# Side-chain swaps in a minibinder against a Streptococcus suis hydrolase

The starting design was a 76-residue minibinder that laid three helices, a short strand and their connecting loops against an alpha/beta superfamily hydrolase from Streptococcus suis. All structures and outcomes here were computed predictions, not laboratory measurements.

Target sequence, possibly a single domain: MDSSFTTSDGARIHYRLCGSGFPIVFLHGNNLSMDYFLNQLELAEHYQLLLIDSREQGQSTQGRKPVSFRQMAEDLENLLQYLKIDSCIIVGHSDGANLALLYSYLYPDRIKGIVANGGNISFDGLSFLTQIGVWLEEKMYSLLAHLIPSLERRARVAQLLLQDVLSFSSLAQISCPCLILLGQWDLIKPSHSQEIVKNLPLAKIKIIRRTGHNPARRKIQEFNHIIIQFVESMRKKGEKG

Starting binder: GDEEIAAIADKVDELIEELGDKADKSPSDDAVVDVTPETLPLYRNGDNEILPFLNWFRARFGDPPEELRELLAVAQ

A model of the two together, with the target as the first chain:
Amino acid sequence: MDSSFTTSDGARIHYRLCGSGFPIVFLHGNNLSMDYFLNQLELAEHYQLLLIDSREQGQSTQGRKPVSFRQMAEDLENLLQYLKIDSCIIVGHSDGANLALLYSYLYPDRIKGIVANGGNISFDGLSFLTQIGVWLEEKMYSLLAHLIPSLERRARVAQLLLQDVLSFSSLAQISCPCLILLGQWDLIKPSHSQEIVKNLPLAKIKIIRRTGHNPARRKIQEFNHIIIQFVESMRKKGEKG
Amino acid sequence: GDEEIAAIADKVDELIEELGDKADKSPSDDAVVDVTPETLPLYRNGDNEILPFLNWFRARFGDPPEELRELLAVAQ
């Protein structure tokens, strides 16, 4: 069911809640929307799915505060409180993976696990040519926004791609299990992912072969199966506790 | 238009497939592989910049092509 949640600073956060059972939160990448995860909606047969359009993206609006990773993490915490979701896992793609890691660092009490697909906690974690591409994209939108004010939103959203989200040392405080999920041809430097896993207390890495940054859309069965395996592992631990 | 987006996406897919086949040194044929930090490079193309760049480019012009559609709308 599609609905909206109004933040204290006036942003309307568009979300969809469907299915029932253990909650799974889906966080999309830069300038995408919840529609990125349309092929994951079949999981609603067994789980409660919360799909979110991040601030200033999809059908979600601007508030008085500009979009930032910290503001998006605060939006997520307030939405989960509003929905009374006290325990969940997060599946994040790209910027959404970065947000999931930051959120669990800032607000650790609700998170039972993270599937971080194609995440980078700092700008230098992107492949070098990708760094150039996203830098040029942000500069283009910032310059065009002087002539076309409606592009100010796009410039702010593009600026997220240039941000450092966490330090490697901060990852040590993320105590929930984390699955680092990468495509074989992903745009995250392997050395960056190695260092992320080295600093996370409870982390594993999986590679989906013969795909890049978008396994949720290009390797649907593999991606959905990985989520199910991860969630069921967390549920079995919690059933006795 | 959408035809131009599809043509670019098809060309990028061809390049990724061709270069991926040549670069694939994976020791396993499994579709999904558990790796450690030490074995990760065997299942990635090392620090190869071309395949990650092509995948970034596909993310902007392929599925989903939201960024390219937005740019084309502004240009008109």

The binder's strand and its flanking residues paired, backbone to backbone, with target I205, I207 and R209. Helix 1 leaned on target W185, helix 2 reached from there to target L129 and V134, and helix 3 lay near target Y141 and R154. Each variant made two swaps in the template, meaning the best binder up to that point.

## V32F and W56H

Binder V32, on the strand, touched target K206, E222 and I226, while W56 in helix 2 rested against target T130, G133, V134 and L187. The variant came out behind in the prediction and was dropped. F32 still found partners, including target I208 and H225, but H56 only grazed target L187. Losing tryptophan's broad nonpolar face was the likelier cost.

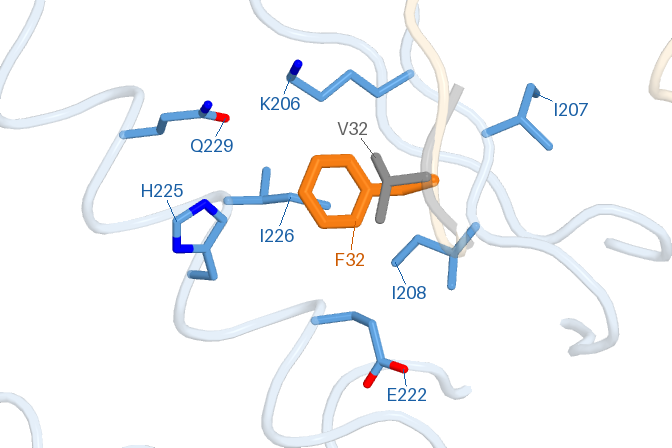
V32F, with the old side chain gray and the new one orange, beside target residues in blue including K206, I208, E222 and I226. Only one of the repeated predictions is pictured each time, with dashes for its possible hydrogen bonds; a bond that most other predictions lack is treated as absent in the text.

## T36L and E70H

The binder's loop residue T36 brushed target I205. E70, in helix 3, hydrogen-bonded to target N31 and formed salt bridges with target R153 and R154. Predicted affinity was far lower, so the starting design stayed. The variant could not be placed reliably, leaving no contacts to show which swap was responsible.

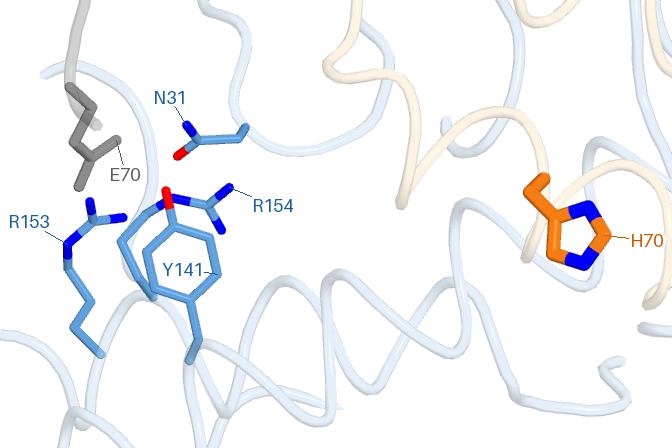
E70H laid onto the earlier design's pose, near target N31, Y141, R153 and R154.

## E67Q and V74I

In helix 3, binder E67 bonded to target N31, Y141 and R154 but sat near the target's acidic E137, and V74 touched target L151. The modelled interaction got stronger, and this variant became the template. Q67 held a hydrogen bond to target R154, and I74 still met L151. Removing repulsion from E137 may have outweighed the lost bonds, though the larger isoleucine could also have helped.

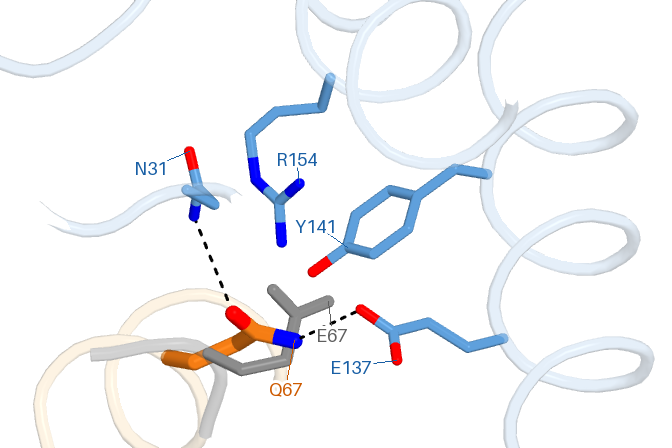
E67Q among target N31, E137, Y141 and R154.

## I16L and L71R

Binder I16 in helix 1 lay against target W185, and L71 in helix 3 against target M140 and Y141. Computed binding went down, and neither swap was kept. Both new residues lacked a consistent partner. Leucine's different branching may have fitted W185 poorly, and a charged arginine probably did not suit the greasy patch around M140.

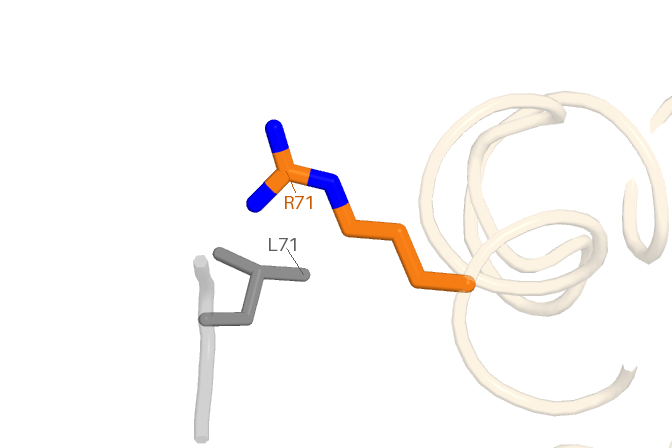
L71R, with the old binder laid onto the new pose and no target residue close enough to draw.

## S26N and A59V

The binder's loop residue S26 hydrogen-bonded to target Q184 and R209, while A59 in helix 2 skimmed target H213 and N214. Predicted affinity was about the same, so the template stood. V59 made fuller contact with H213, but N26 held R209 only through a backbone hydrogen bond, and binder S28 and D29 lost theirs. The gains and losses may have cancelled.

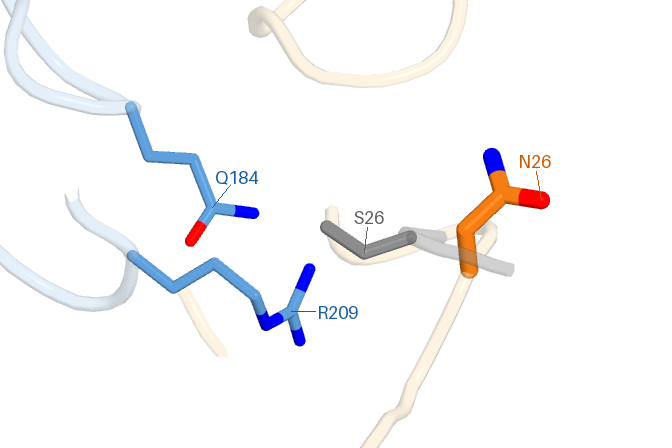
S26N beside target Q184 and R209.

## R44K and L51A

From a loop, binder R44 hydrogen-bonded to the backbone of target Q184, D186 and I188. L51 in helix 2 rested on target W185. The pair was predicted to destabilize the complex and was discarded. K44 bonded to the backbone of target G183 and Q184, while A51 hardly reached W185. Uncovering that tryptophan was a plausible cause, although lysine's share could not be separated.

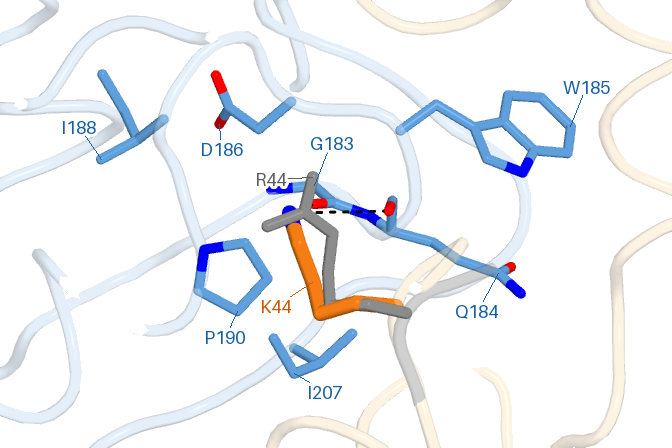
R44K with target G183, Q184, D186, I188 and P190.

## Y43P and D63N

Binder Y43, in a loop, touched target I207, and D63 in helix 2 formed salt bridges with target R217 and R218. This variant came out far behind in the prediction and was set aside. No dependable arrangement of the complex emerged. Proline could have distorted the loop, and asparagine lacked the charge to pair with the arginines, but both explanations remained conjecture.

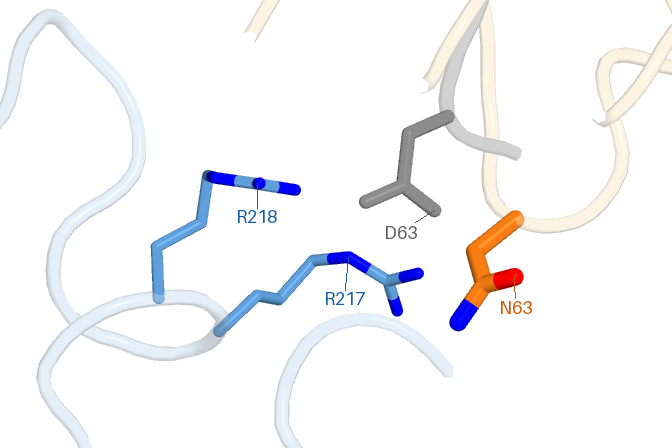
D63N laid onto the earlier design's pose, near target R217 and R218.

## D29S and V32T

The binder's loop residue D29 used its backbone to bond to target R209, and V32 on the strand touched target K206, E222 and I226. Computed binding hardly moved, and the template was retained. S29 preserved the backbone bond, which needed no particular side chain. T32 met target K206, I208 and E222, suggesting that a small branched residue sufficed on this partly charged surface.

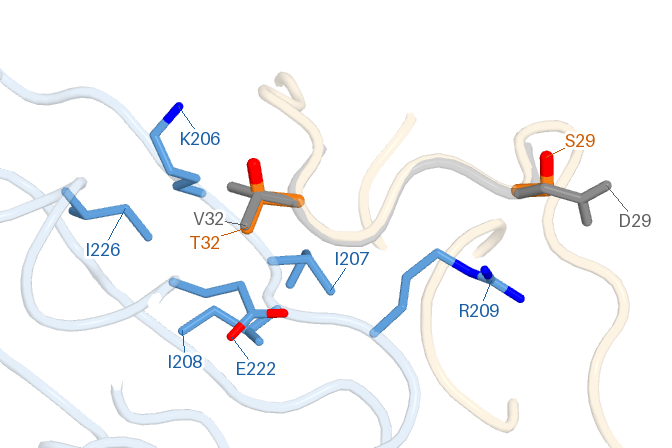
V32T and D29S with target K206, I208, R209, E222 and I226.

## D34E and D63S

Both binder aspartates made salt bridges, D34 from the strand to target K206 and D63 from helix 2 to target R217 and R218. The modelled interaction got weaker, so both were restored. E34 lay along target K204 and K206 without a salt bridge, and S63 had no lasting contact. Lost charge pairing at either site or both probably explained the decline.

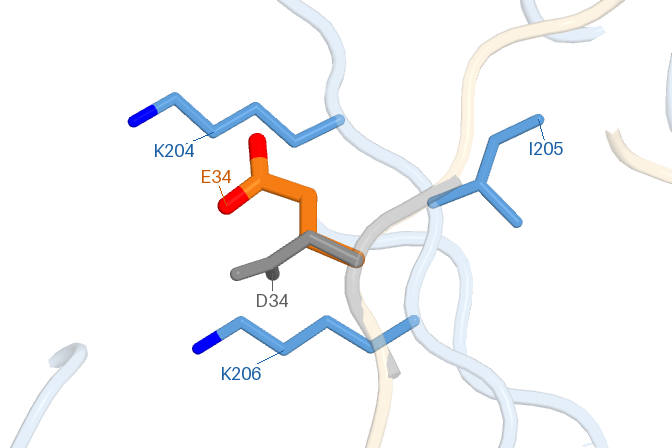
D34E next to target K204, I205 and K206.

## E49D and E70P

The binder's loop residue E49 hydrogen-bonded to the backbone of target F128 and L129, and E70 in helix 3 paired with target R154. Predicted affinity was lower, and the variant was dropped. The shorter D49 touched L129 without those bonds, P70 made no stable contact, and binder I74 lost target L151. Insufficient reach and proline's disturbance of the helix were both plausible causes.

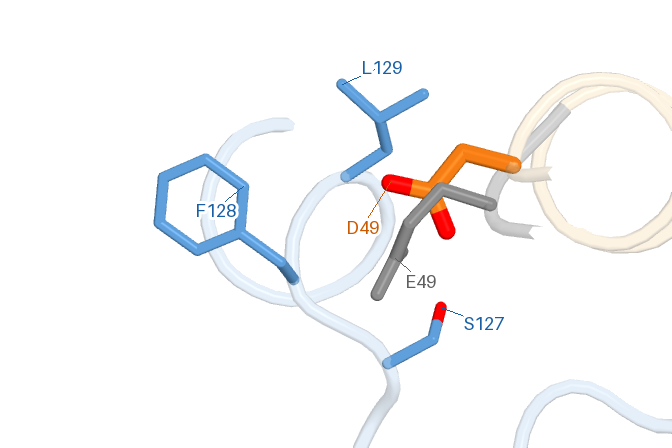
E49D beside target S127, F128 and L129.

## N55V and R58Q

In helix 2, binder N55 touched target G212, and R58 lay against the similarly positive target R218. Together the swaps were predicted to stabilize the complex, and they entered the template. V55 nestled among target W185, L187, G212 and H213, while Q58 only brushed R218. Better nonpolar packing and relief of repulsion could each have contributed.

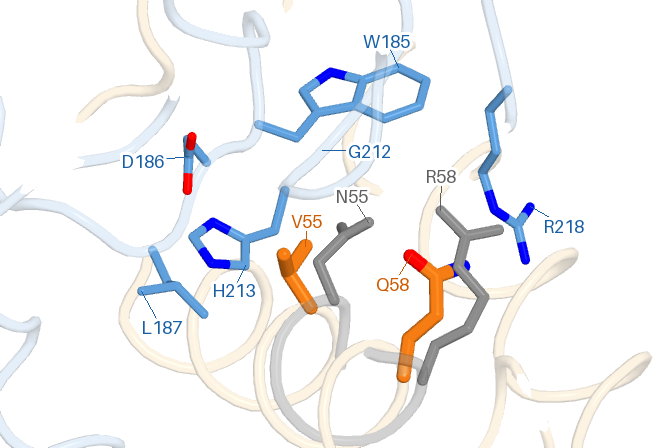
N55V and R58Q with target W185, L187, G212, H213 and R218.

## I16R and I74M

Binder I16 in helix 1 still rested on target W185, whereas I74 in helix 3 now only grazed target Y141. Computed binding went down sharply, leaving the template unchanged. The variant had no trustworthy placement, so contacts could not explain the result. A long, charged residue may have disrupted the nonpolar cluster around W185.

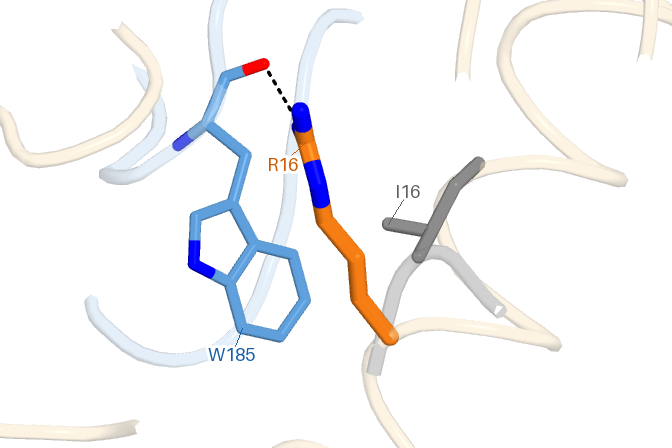
I16R and target W185.

## P37N and L71M

The binder's loop residue P37 touched target Q194, V197 and K198, and L71 in helix 3 met target M140. The variant came out about level in the prediction and was not adopted. N37 added a hydrogen bond to the backbone of Q194 but lost K198, perhaps an even trade. M71 kept the M140 contact, consistent with a preference for nonpolar side chains there.

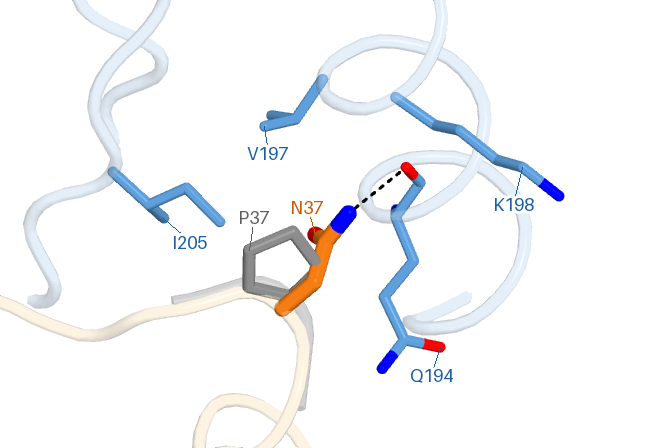
P37N near target Q194, V197, K198 and I205.

## D30E and R44M

In the binder's loops, D30 lightly touched target R209, and R44 bonded to the backbone of target Q184, D186 and I188. The modelled interaction was essentially unchanged, and the template stayed. E30 remained peripheral, while M44 gave up the hydrogen bonds and lay against target L182, P190 and I207. Nonpolar contact apparently could stand in for arginine's polar network.

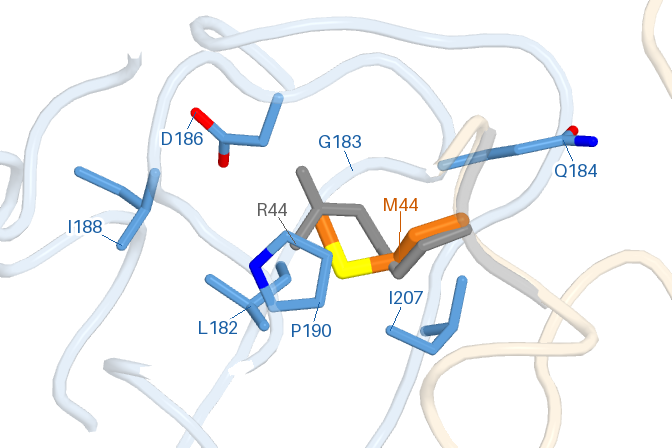
R44M among target L182, Q184, D186, I188, P190 and I207.

## D29S and L40I

Binder D29 made its backbone bond to target R209, and another loop residue, L40, sat among target P190, Q194, I205 and I207. Predicted affinity held steady, and neither swap was carried forward. S29 again kept the bond, and I40 retained all those neighbours except I207. The similar side chain probably filled the site well enough.

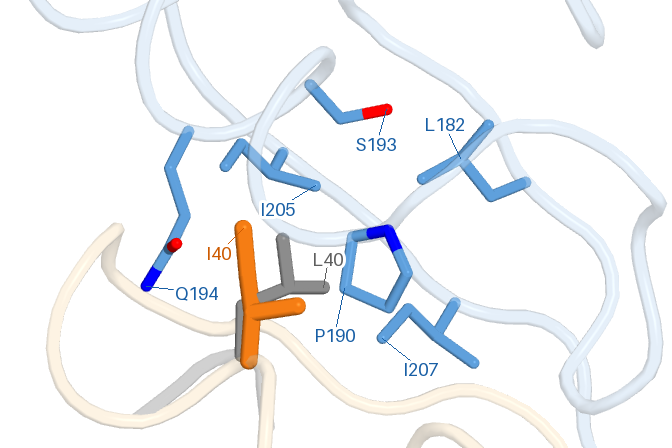
L40I with target P190, Q194, I205 and I207.

## P64N and E70L

Binder P64, in the loop before helix 3, had no regular partner, and E70 formed a salt bridge with target R154. Computed binding went up, making this variant the template. L70 lay against target Y141 and R154, while N64 skimmed target L32 and R217. Binder D63 also exchanged its salt bridge to target R217 for a hydrogen bond to target N214. Leucine may have suited the tyrosine ring and arginine's hydrocarbon stem, and removing proline may have let neighbouring residues settle.

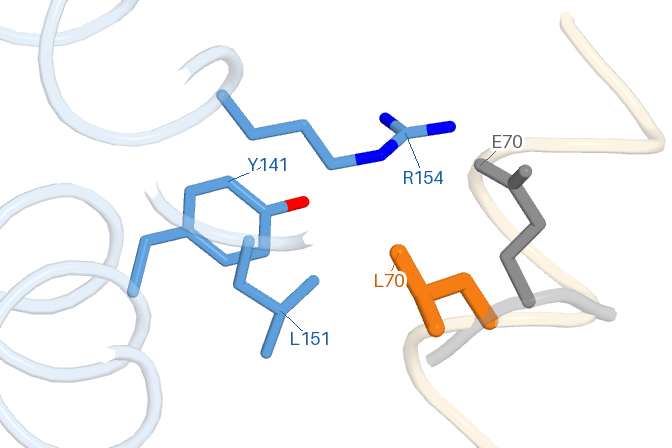
E70L beside target Y141, L151 and R154.

## E17H and D63K

Binder E17 in helix 1 touched target W185, and D63 in helix 2 bonded to target N214 and R218. The variant came out behind in the prediction and was not kept. H17 still met W185, but K63 lost both bonds and put a positive charge beside R218. That charge reversal was the likelier cause.

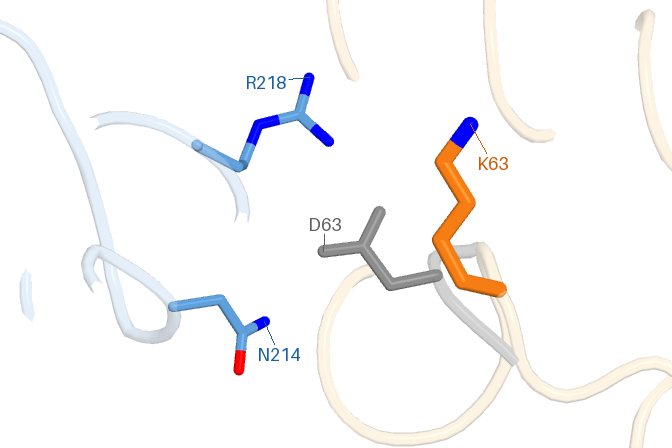
D63K near target N214 and R218.

## The final design

The best design carried E67Q, V74I, N55V, R58Q, P64N and E70L. It came out far ahead of the start in the prediction, with a confidently modelled interface.

Final binder: GDEEIAAIADKVDELIEELGDKADKSPSDDAVVDVTPETLPLYRNGDNEILPFLVWFQARFGDNPEQLRLLLAIAQ

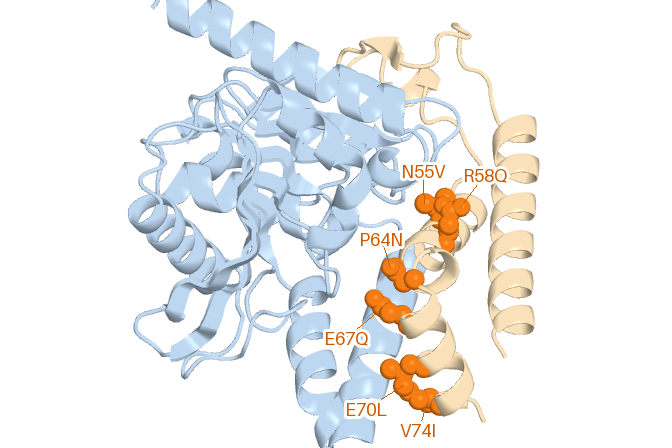
The final complex, with the target pale blue, the binder pale orange and side chains that differ from the start as orange spheres.

## What the predictions favored

Because swaps came in pairs, preferences at single positions remained inferences. The final design kept the backbone pairing of binder residues 31, 33 and 35 with target R209, I207 and I205. Beyond that, the predictions favored nonpolar cover for target W185 from binder I16, L51 and V55, and a large aromatic at position 56 against target V134 and L187. Helix 3 did well with leucine at 70 and leucine or methionine at 71, facing target Y141 and M140.

Charge preferences were local. The favored binders had aspartate at 34 for target K206, aspartate at 63 for target R218, and glutamate at 49 to reach the backbone of target F128 and L129. They had neutral glutamines at 58 and 67, where the original residues faced like charges. Binder positions 29, 32, 37, 40 and 44 tolerated some alternatives with no predicted gain.

The changes to avoid, by these predictions, were shrinking binder L51 or W56, replacing I16, putting a charge at 71, introducing proline at 43 or 70, and removing the acid at 63, since every variant that lacked it came out behind.